# A nanobody against a RimJ/RimL acetyltransferase

A helical tryptophan, grouped with three phenylalanines in a hydrophobic patch, distinguished the site on this target, a RimJ/RimL family protein N-acetyltransferase from Bacillota. Every structure and binding effect described here was predicted by computation, not measured.

Target sequence: MDIRYRKVKKEDGYEWYTLLDSVWRVAYSEIFPKELFDARDYAREDRARGFTEEKFLGERKIAYVAECEEKIVGLMFGSLDSDYEYFKNDFADLVALYVYPEYQGMGIGTALRDIFVDWAKGKNSKQMVIGVLKDNTKARKVYESWGGKLSEYEHEFVQMNVGYPEVFYTFEI

Starting nanobody: QVQLQESGGGLVQPGGSLRLSCAASGSFSSNVVRGWYRQPPGKQREWVATILGSGSTDYADSVKGRFAISRDNAKNTVYLQMNDLKPEDTAVYYCNAYNIIDFSWGQGTQVTVSS

Structure prediction before any mutation:
Amino acid sequence: MDIRYRKVKKEDGYEWYTLLDSVWRVAYSEIFPKELFDARDYAREDRARGFTEEKFLGERKIAYVAECEEKIVGLMFGSLDSDYEYFKNDFADLVALYVYPEYQGMGIGTALRDIFVDWAKGKNSKQMVIGVLKDNTKARKVYESWGGKLSEYEHEFVQMNVGYPEVFYTFEI
Amino acid sequence: QVQLQESGGGLVQPGGSLRLSCAASGSFSSNVVRGWYRQPPGKQREWVATILGSGSTDYADSVKGRFAISRDNAKNTVYLQMNDLKPEDTAVYYCNAYNIIDFSWGQGTQVTVSS
């Protein structure tokens, strides 16, 4: 099975958000209320229409997709400018890394991470950070297997007036 | 992370007007896409209006010609001007903000159109 990795294009918007929203529903179904996922589904076409080069272009941002038979099956987005105050200036932030469940366990996530790491190294970053919901035990095990060190910093991810603990793994790169 | 707060809702008679505001704070880009959704009583949330970073706007058919979305980048605020209000416009109105990954809503503001 051949997997291709390429930079995101503005025409990818619908597939990008379809993947993002679908994986969010699967990964977080026991953490977030159903209404959150329904709201994202209702906004998908609107978000796809707003998927412009402004969102992912720039020397300090990276966005890649993994394709299998011309279908987007994985996505990655990262930034040298973390939104988390604790990590800004020193950490390349791997903001999102998602793969459809039926394509997990095939090395796609690792390949997308490696693309991000190589890019961040080319930008002279020495460290990277990945945020994850505290209760997402599956993703946390993956980041630990990659050699991630758990940061003491925690963040409250607020959705629909409910706070969810977010933790962070750091890596020397 | 963007935090959003709606205001300006209230009770209004049919044919009246209201202006909703949505202030944004926290980490965000001024080019973030902003929009309004509403949830009528007993119904699912539905899209109302969108304003892109470019300033381009779009509207649901049910509100075209009556509602206008605008933004004030200096105040990090979007507005929804609602004219010629009808009982079917009764809903909780939510603003949102999104980019390539992030999607945030506010807590909502109640609009009730009743005689």
């Amino acid at each position: 099975m051949d997997i291709r990795y390429r930079k995101v294009k503005k025409e990818d918007g619908y597939e990008w958000y379809t993947l993002l929203d679908s994986v969010w529903r699967v990964a977080y179904s026991e953490i977030f209320p159903k209404e959150l996922f329904d709201a994202r589904d209702y906004a998908r076409e609107d978000r796809a229409r707003g998927f412009t080069e402004e969102k992912f272009l720039g020397e300090r941002k990276i966005a890649y997709v993994a394709e299998c038979e011309e279908k987007i099956v994985g996505l990655m987005f990262g930034s040298l400018d973390s939104d988390y105050e604790y990590f800004k200036n020193d950490f390349a932030d791997l903001v999102a890394l998602y793969v459809y469940p039926e394509y997990q366990g095939m090395g796609i996530g690792t390949a997308l991470r490696d693309i991000f790491v190589d890019w961040a190294k080319g930008k002279n970053s020495k460290q990277m950070v990945i945020g994850v919901l505290k209760d997402n035990t599956k993703a946390r095990k993956v980041y630990e297997s990659w050699g991630g060190k758990l940061s003491e910093y925690e963040h409250e991810f607020v959705q629909m007036n409910v706070g969810y603990p977010e933790v962070f793994y750091t890596f020397e790169i | 992370q963007v935090q959003l707060q709606e205001s300006g809702g209230g009770l209004v008679q049919p044919g009246g007007s209201l202006r909703l505001s949505c202030a944004a704070s926290g980490s965000f880009s001024s080019n973030v896409v902003r929009g309004w959704y509403r949830q009528p009583p007993g119904k699912q949330r539905e899209w109302v209006a969108t304003i892109l970073g470019s300033g381009s706007t779009d509207y649901a058919d049910s509100v075209k010609g009556r509602f206008a979305i605008s933004r004030d980048n200096a105040k990090n605020t979007v507005y929804l001007q609602m004219n010629d209000l009808k009982p079917e416009d009764t809903a909780v109105y939510y603003c949102n903000a999104y980019n390539i990954i992030d999607f945030s809503w506010g807590q909502g503001t109640q609009v009730t159109v009743s005689s």

Numbering is sequential along each chain and follows no antibody scheme. Initially, the binder's CDR3 residues I100 and I101 lay against target W16 and its hydrophobic neighbours, while binder Y98, F103 and several framework residues covered the target helix from A39 to R47.

## 1. V33D + I100L + I101V

Predicted affinity increased with V33D + I100L + I101V, which became the working design. In CDR1, D33 formed a salt bridge with target K55, where valine had only grazed G50. L100 kept isoleucine's contacts and added target K55, while V101 lost W16 but retained F77, V95 and A96. The charge pair plausibly helped, although no replacement was isolated.

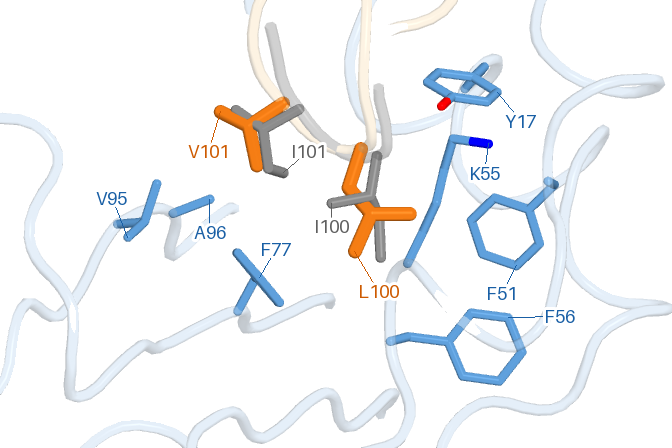
I100L + I101V, with old side chains gray, new ones orange and target residues, including F51, K55 and F77, blue. Only one of the repeated predictions is pictured each time, with dashes for its possible hydrogen bonds; the discussion ignores those that don't recur across predictions.

## 2. Y98N + L100F + V101F + F103L

Y98N + L100F + V101F + F103L decreased predicted affinity sharply. The pose shifted: F100 moved onto target V95 and A96, F101 reached W24 and F157, and binder N98 lacked tyrosine's hydrogen bond to target D46. Two adjacent rings may have been too bulky for the original fit.

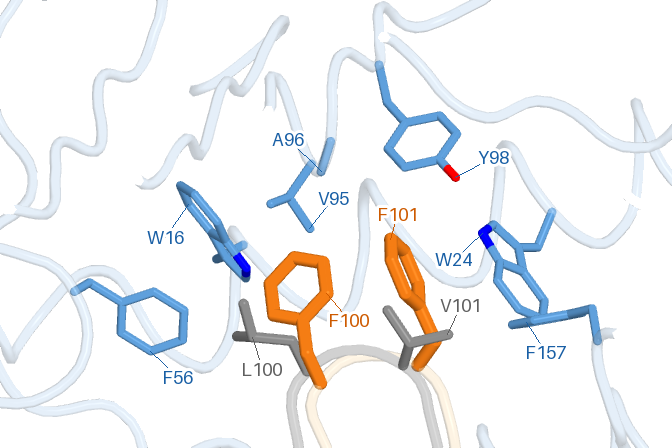
L100F + V101F near target W16, W24 and F157, with the old binder laid onto the new pose.

## 3. D33S + V101S + S104R

A large decrease in predicted affinity followed D33S + V101S + S104R. The nanobody could not be placed reliably, leaving its new contacts unknown. The serines removed both the charge facing target K55 and the nonpolar group against F77, V95 and A96, and either loss could have mattered.

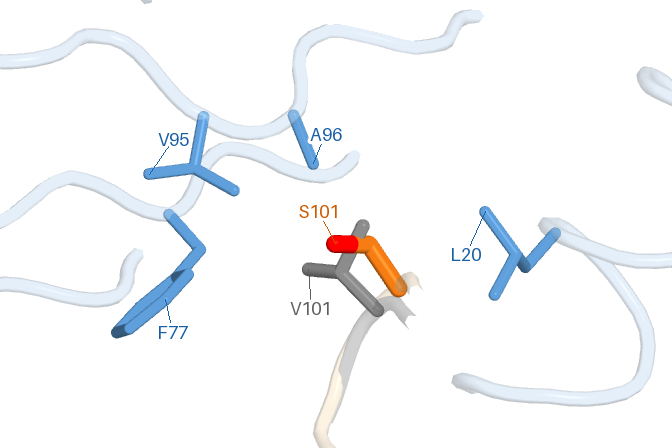
V101S beside target L20, F77, V95 and A96.

## 4. L100A + D102E + F103Y

With L100A + D102E + F103Y, all in CDR3, predicted affinity decreased steeply. No dependable binding geometry emerged. Alanine was probably too short to reproduce leucine's packing against the target's aromatic patch, though the other replacements may have contributed.

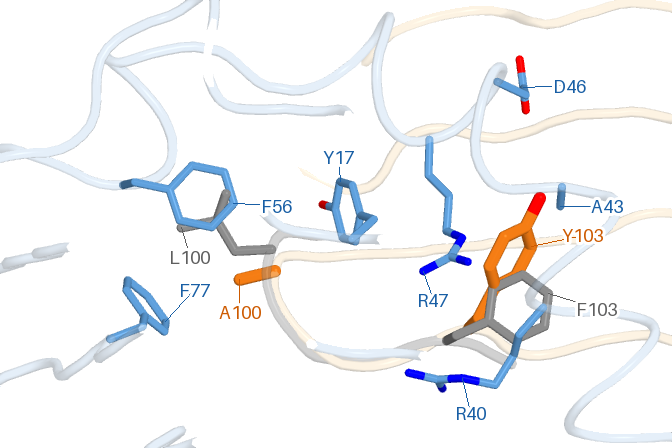
L100A + F103Y with target R40, R47, F56 and F77.

## 5. L52A + F103L

L52A + F103L increased predicted affinity, and both were carried forward. In CDR2, A52 gave up a marginal contact with target G50. L103 kept the packing against target R40 and R47 and the backbone hydrogen bond to Q159, while binder W105 took over contact with target A43. A ring was apparently unnecessary at position 103.

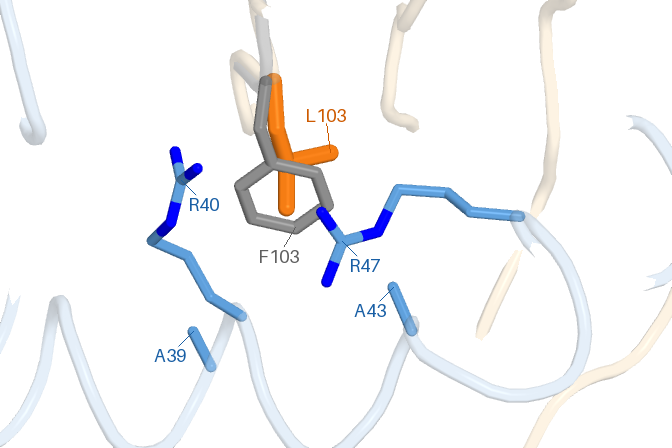
F103L beside target A39, R40, A43 and R47.

## 6. S27R + N31Y + Y98D

Predicted affinity decreased after S27R + N31Y + Y98D. R27 and Y31 both bonded to target D83, and D98 exchanged tyrosine's contacts with target D46 for a salt bridge to R47. Binder L100 lost target F51 and its backbone bond to W16, suggesting that the new charge pairs did not compensate for a disturbed CDR3.

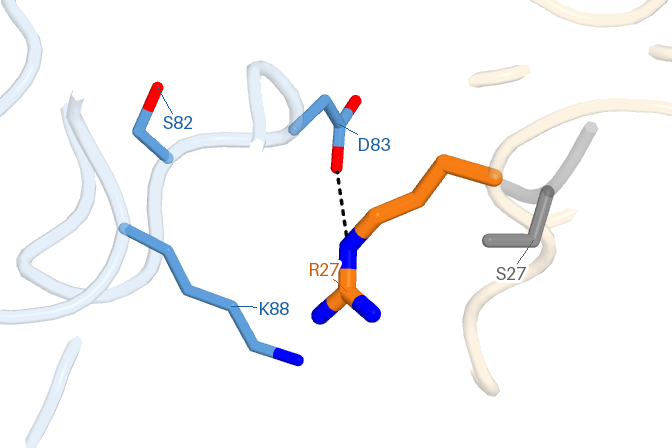
S27R near target S82, D83 and K88.

## 7. S27H + S54E + L100F + D102R

The combination S27H + S54E + L100F + D102R decreased predicted affinity. H27 and R102 gained hydrogen bonds to target D83 and Y84, respectively. However, F100 lost target F51 and switched its backbone bond from W16 to Y17, while binder V101 lost target V95. The rigid ring may have seated less well than leucine.

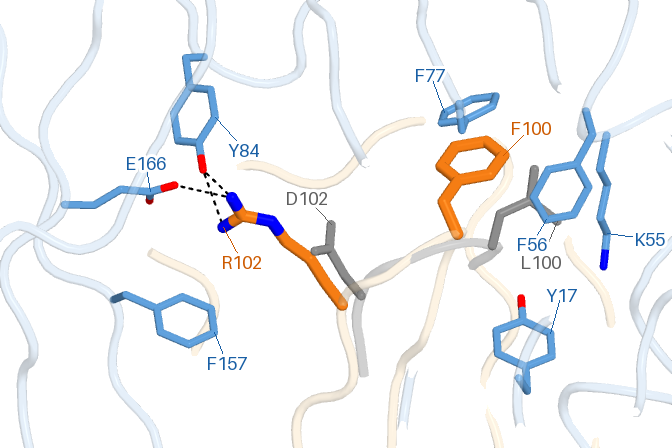
L100F + D102R with target Y17, F56, Y84 and F157.

## 8. D58F + L100G + V101Y

D58F + L100G + V101Y brought a large decrease in predicted affinity. Glycine preserved the backbone bond to target W16 but had no side chain to cover F51, K55, F56 and F77. New contacts from F58 to target R49 and from Y101 to target D83 apparently could not replace that packing.

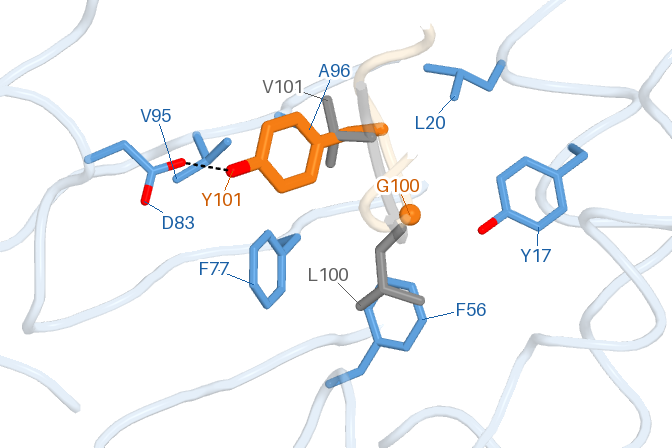
L100G + V101Y among target F56, F77, D83 and V95.

## 9. F28Y + Y98D

For F28Y + Y98D, predicted affinity decreased. Y28 made no lasting contact. As in trial 6, D98 paired with target R47 but lost D46, and the CDR3 backbone bonds rearranged. This recurrence pointed to the missing tyrosine as the likely cause.

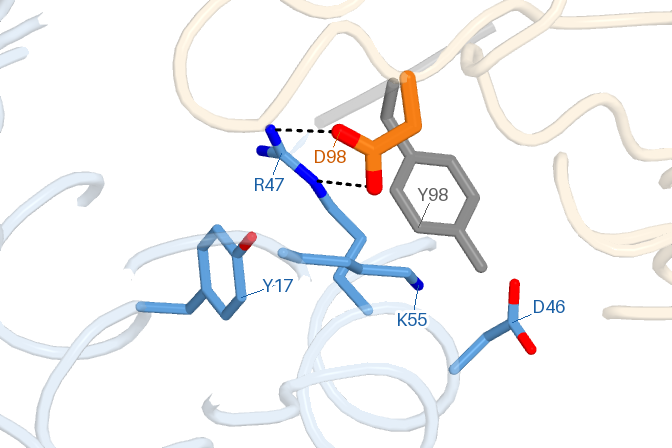
Y98D beside target Y17, D46, R47 and K55.

## 10. S54D + N99D

S54D + N99D left predicted affinity essentially unchanged and was not retained. D99 kept the hydrogen bond to target Y17, which used its backbone and so needed no particular side chain. Binder D54 approached the like charge of target E54 without an evident net penalty.

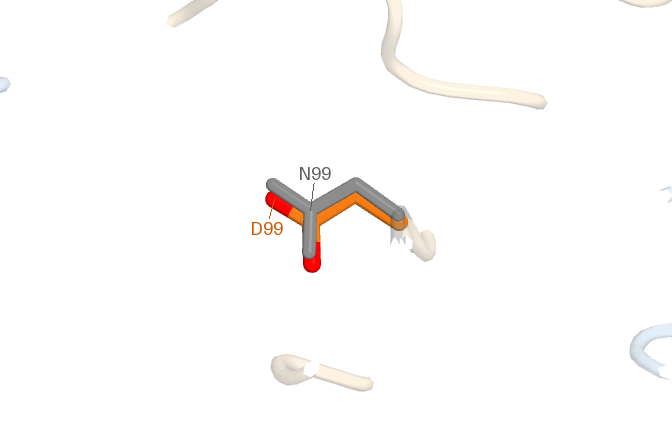
N99D, with no target residue close enough to be drawn.

## 11. T50A + D58Q + L100E + V101I

Predicted affinity decreased with T50A + D58Q + L100E + V101I. A50 lost threonine's hydrogen bond to target D46, and E100 lost target F51 while forming a salt bridge to K61. Q58 bonded to target R49, and I101 regained W16. The missing hydroxyl and the cost of placing a carboxylate among aromatic rings may have outweighed these gains.

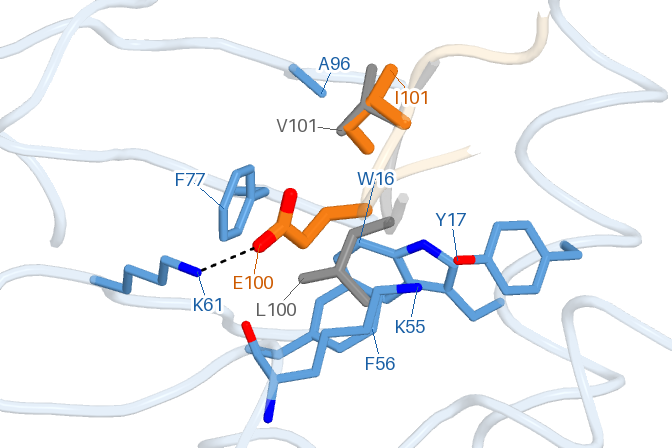
L100E + V101I near target W16, F56, K61 and F77.

## 12. F28R + Y98R + D102N + L103Q

F28R + Y98R + D102N + L103Q produced a decrease in predicted affinity. R98 formed a salt bridge with target D46, N102 removed a like-charge pairing with D83, and Q103 kept leucine's partners. Binder R28 approached the positive target K88, and binder N31 lost its bond to target E54, but the contacts offered no clear explanation.

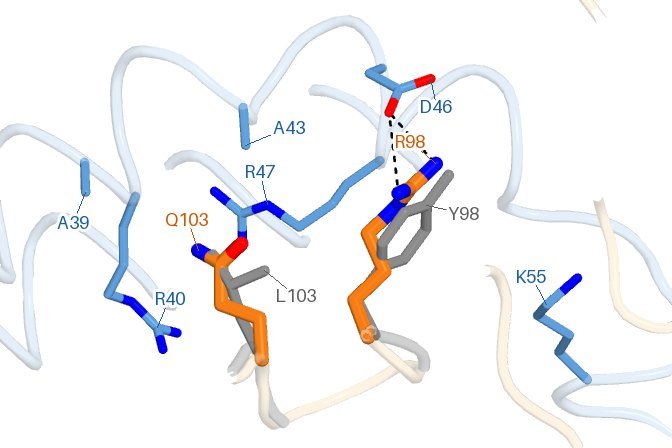
Y98R + L103Q with target R40, D46 and R47.

## 13. F28K + S54R + Y98E + L100M

After F28K + S54R + Y98E + L100M, predicted affinity decreased greatly. K28 and R54 remained peripheral. E98 paired with target R47 but lay near the acidic D46, while M100 lost target F51 and the backbone bond to W16. Repulsion and poorer packing may have acted together.

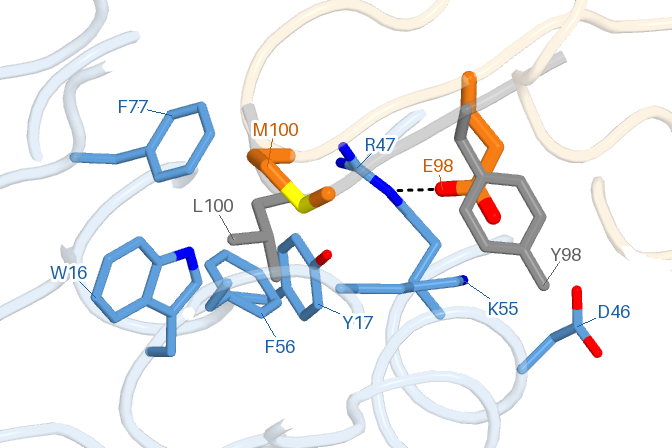
Y98E + L100M near target W16, D46, R47 and F56.

## 14. F28I + V32T + N99D

Predicted affinity held about steady with F28I + V32T + N99D, so the working design stayed as it was. Neither I28 nor T32 engaged the target consistently, and D99 maintained its backbone bond to target Y17. Binder N31 lost its bond to target E54 at little apparent cost.

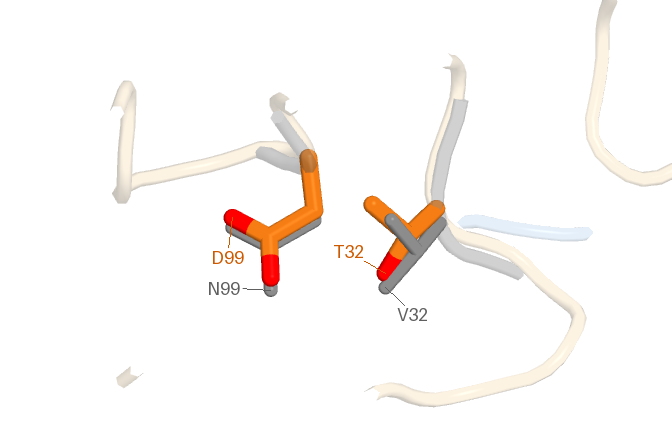
V32T + N99D, with no target residue near enough to appear.

## 15. N31D + L103S

N31D + L103S decreased predicted affinity. D31 traded the hydrogen bond to target E54 for a salt bridge with K61. S103 kept its backbone bond to target Q159 but no longer rested against R40 and R47, probably because serine was too short to reach their aliphatic stems.

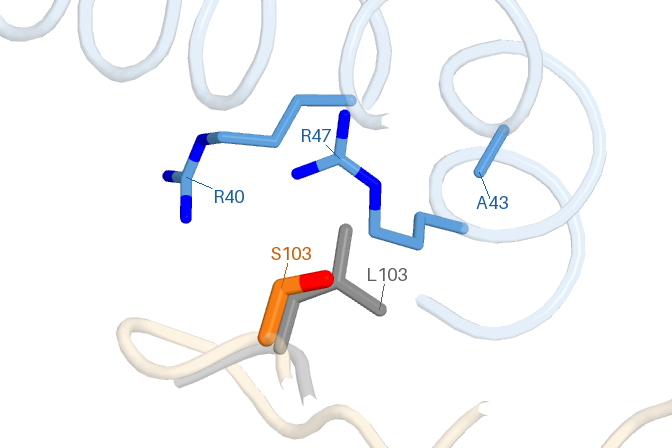
L103S beside target R40, A43 and R47.

## 16. F28I + V32T + R34F + N99D

With F28I + V32T + R34F + N99D, predicted affinity increased, and all four replacements were kept. Only R34F separated this trial from trial 14, so it accounted for the gain in this background. Neither arginine nor phenylalanine there made steady target contact. Binder S27 and N31 now packed against target D83 and K55, respectively, suggesting an indirect effect on the shape of CDR1.

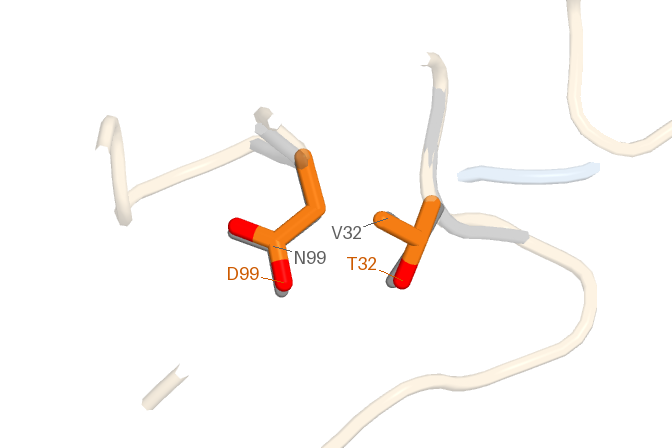
V32T + N99D, with no target residue within drawing range.

## The final design and what the target favored

The best design came from trial 16 and carried F28I + V32T + V33D + R34F + L52A + N99D + I100L + I101V + F103L. Its modelled interface was confident, and its predicted affinity had increased greatly from the start.

Final sequence: QVQLQESGGGLVQPGGSLRLSCAASGSISSNTDFGWYRQPPGKQREWVATIAGSGSTDYADSVKGRFAISRDNAKNTVYLQMNDLKPEDTAVYYCNAYDLVDLSWGQGTQVTVSS

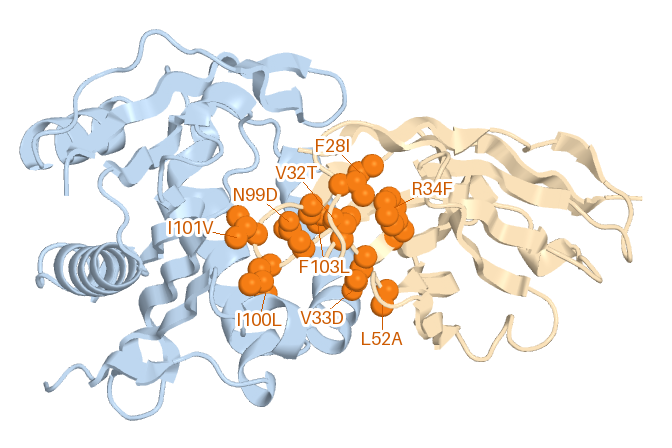
The final complex, with the target pale blue, the binder pale orange and side chains that differ from the start as orange spheres.

The predictions favored a CDR3 with moderately sized aliphatic side chains: L100 against target F51, F56 and F77, V101 against target F77, V95 and A96, and L103 along target R40 and R47. They also favored neutral hydrogen-bond donors around target D46, supplied by binder Y98, T50 and W47, and an acidic binder residue 33 facing target K55. Binder position 99 accepted asparagine or aspartate, and phenylalanine at 34 appeared to help indirectly.

Because replacements came in groups, the cautions remained inferences. The predictions disfavored designs that replaced binder Y98, put tiny, aromatic or charged residues or methionine at 100, put serine or a ring at 101, or made 103 polar. Added salt bridges did not rescue designs that gave up this central packing.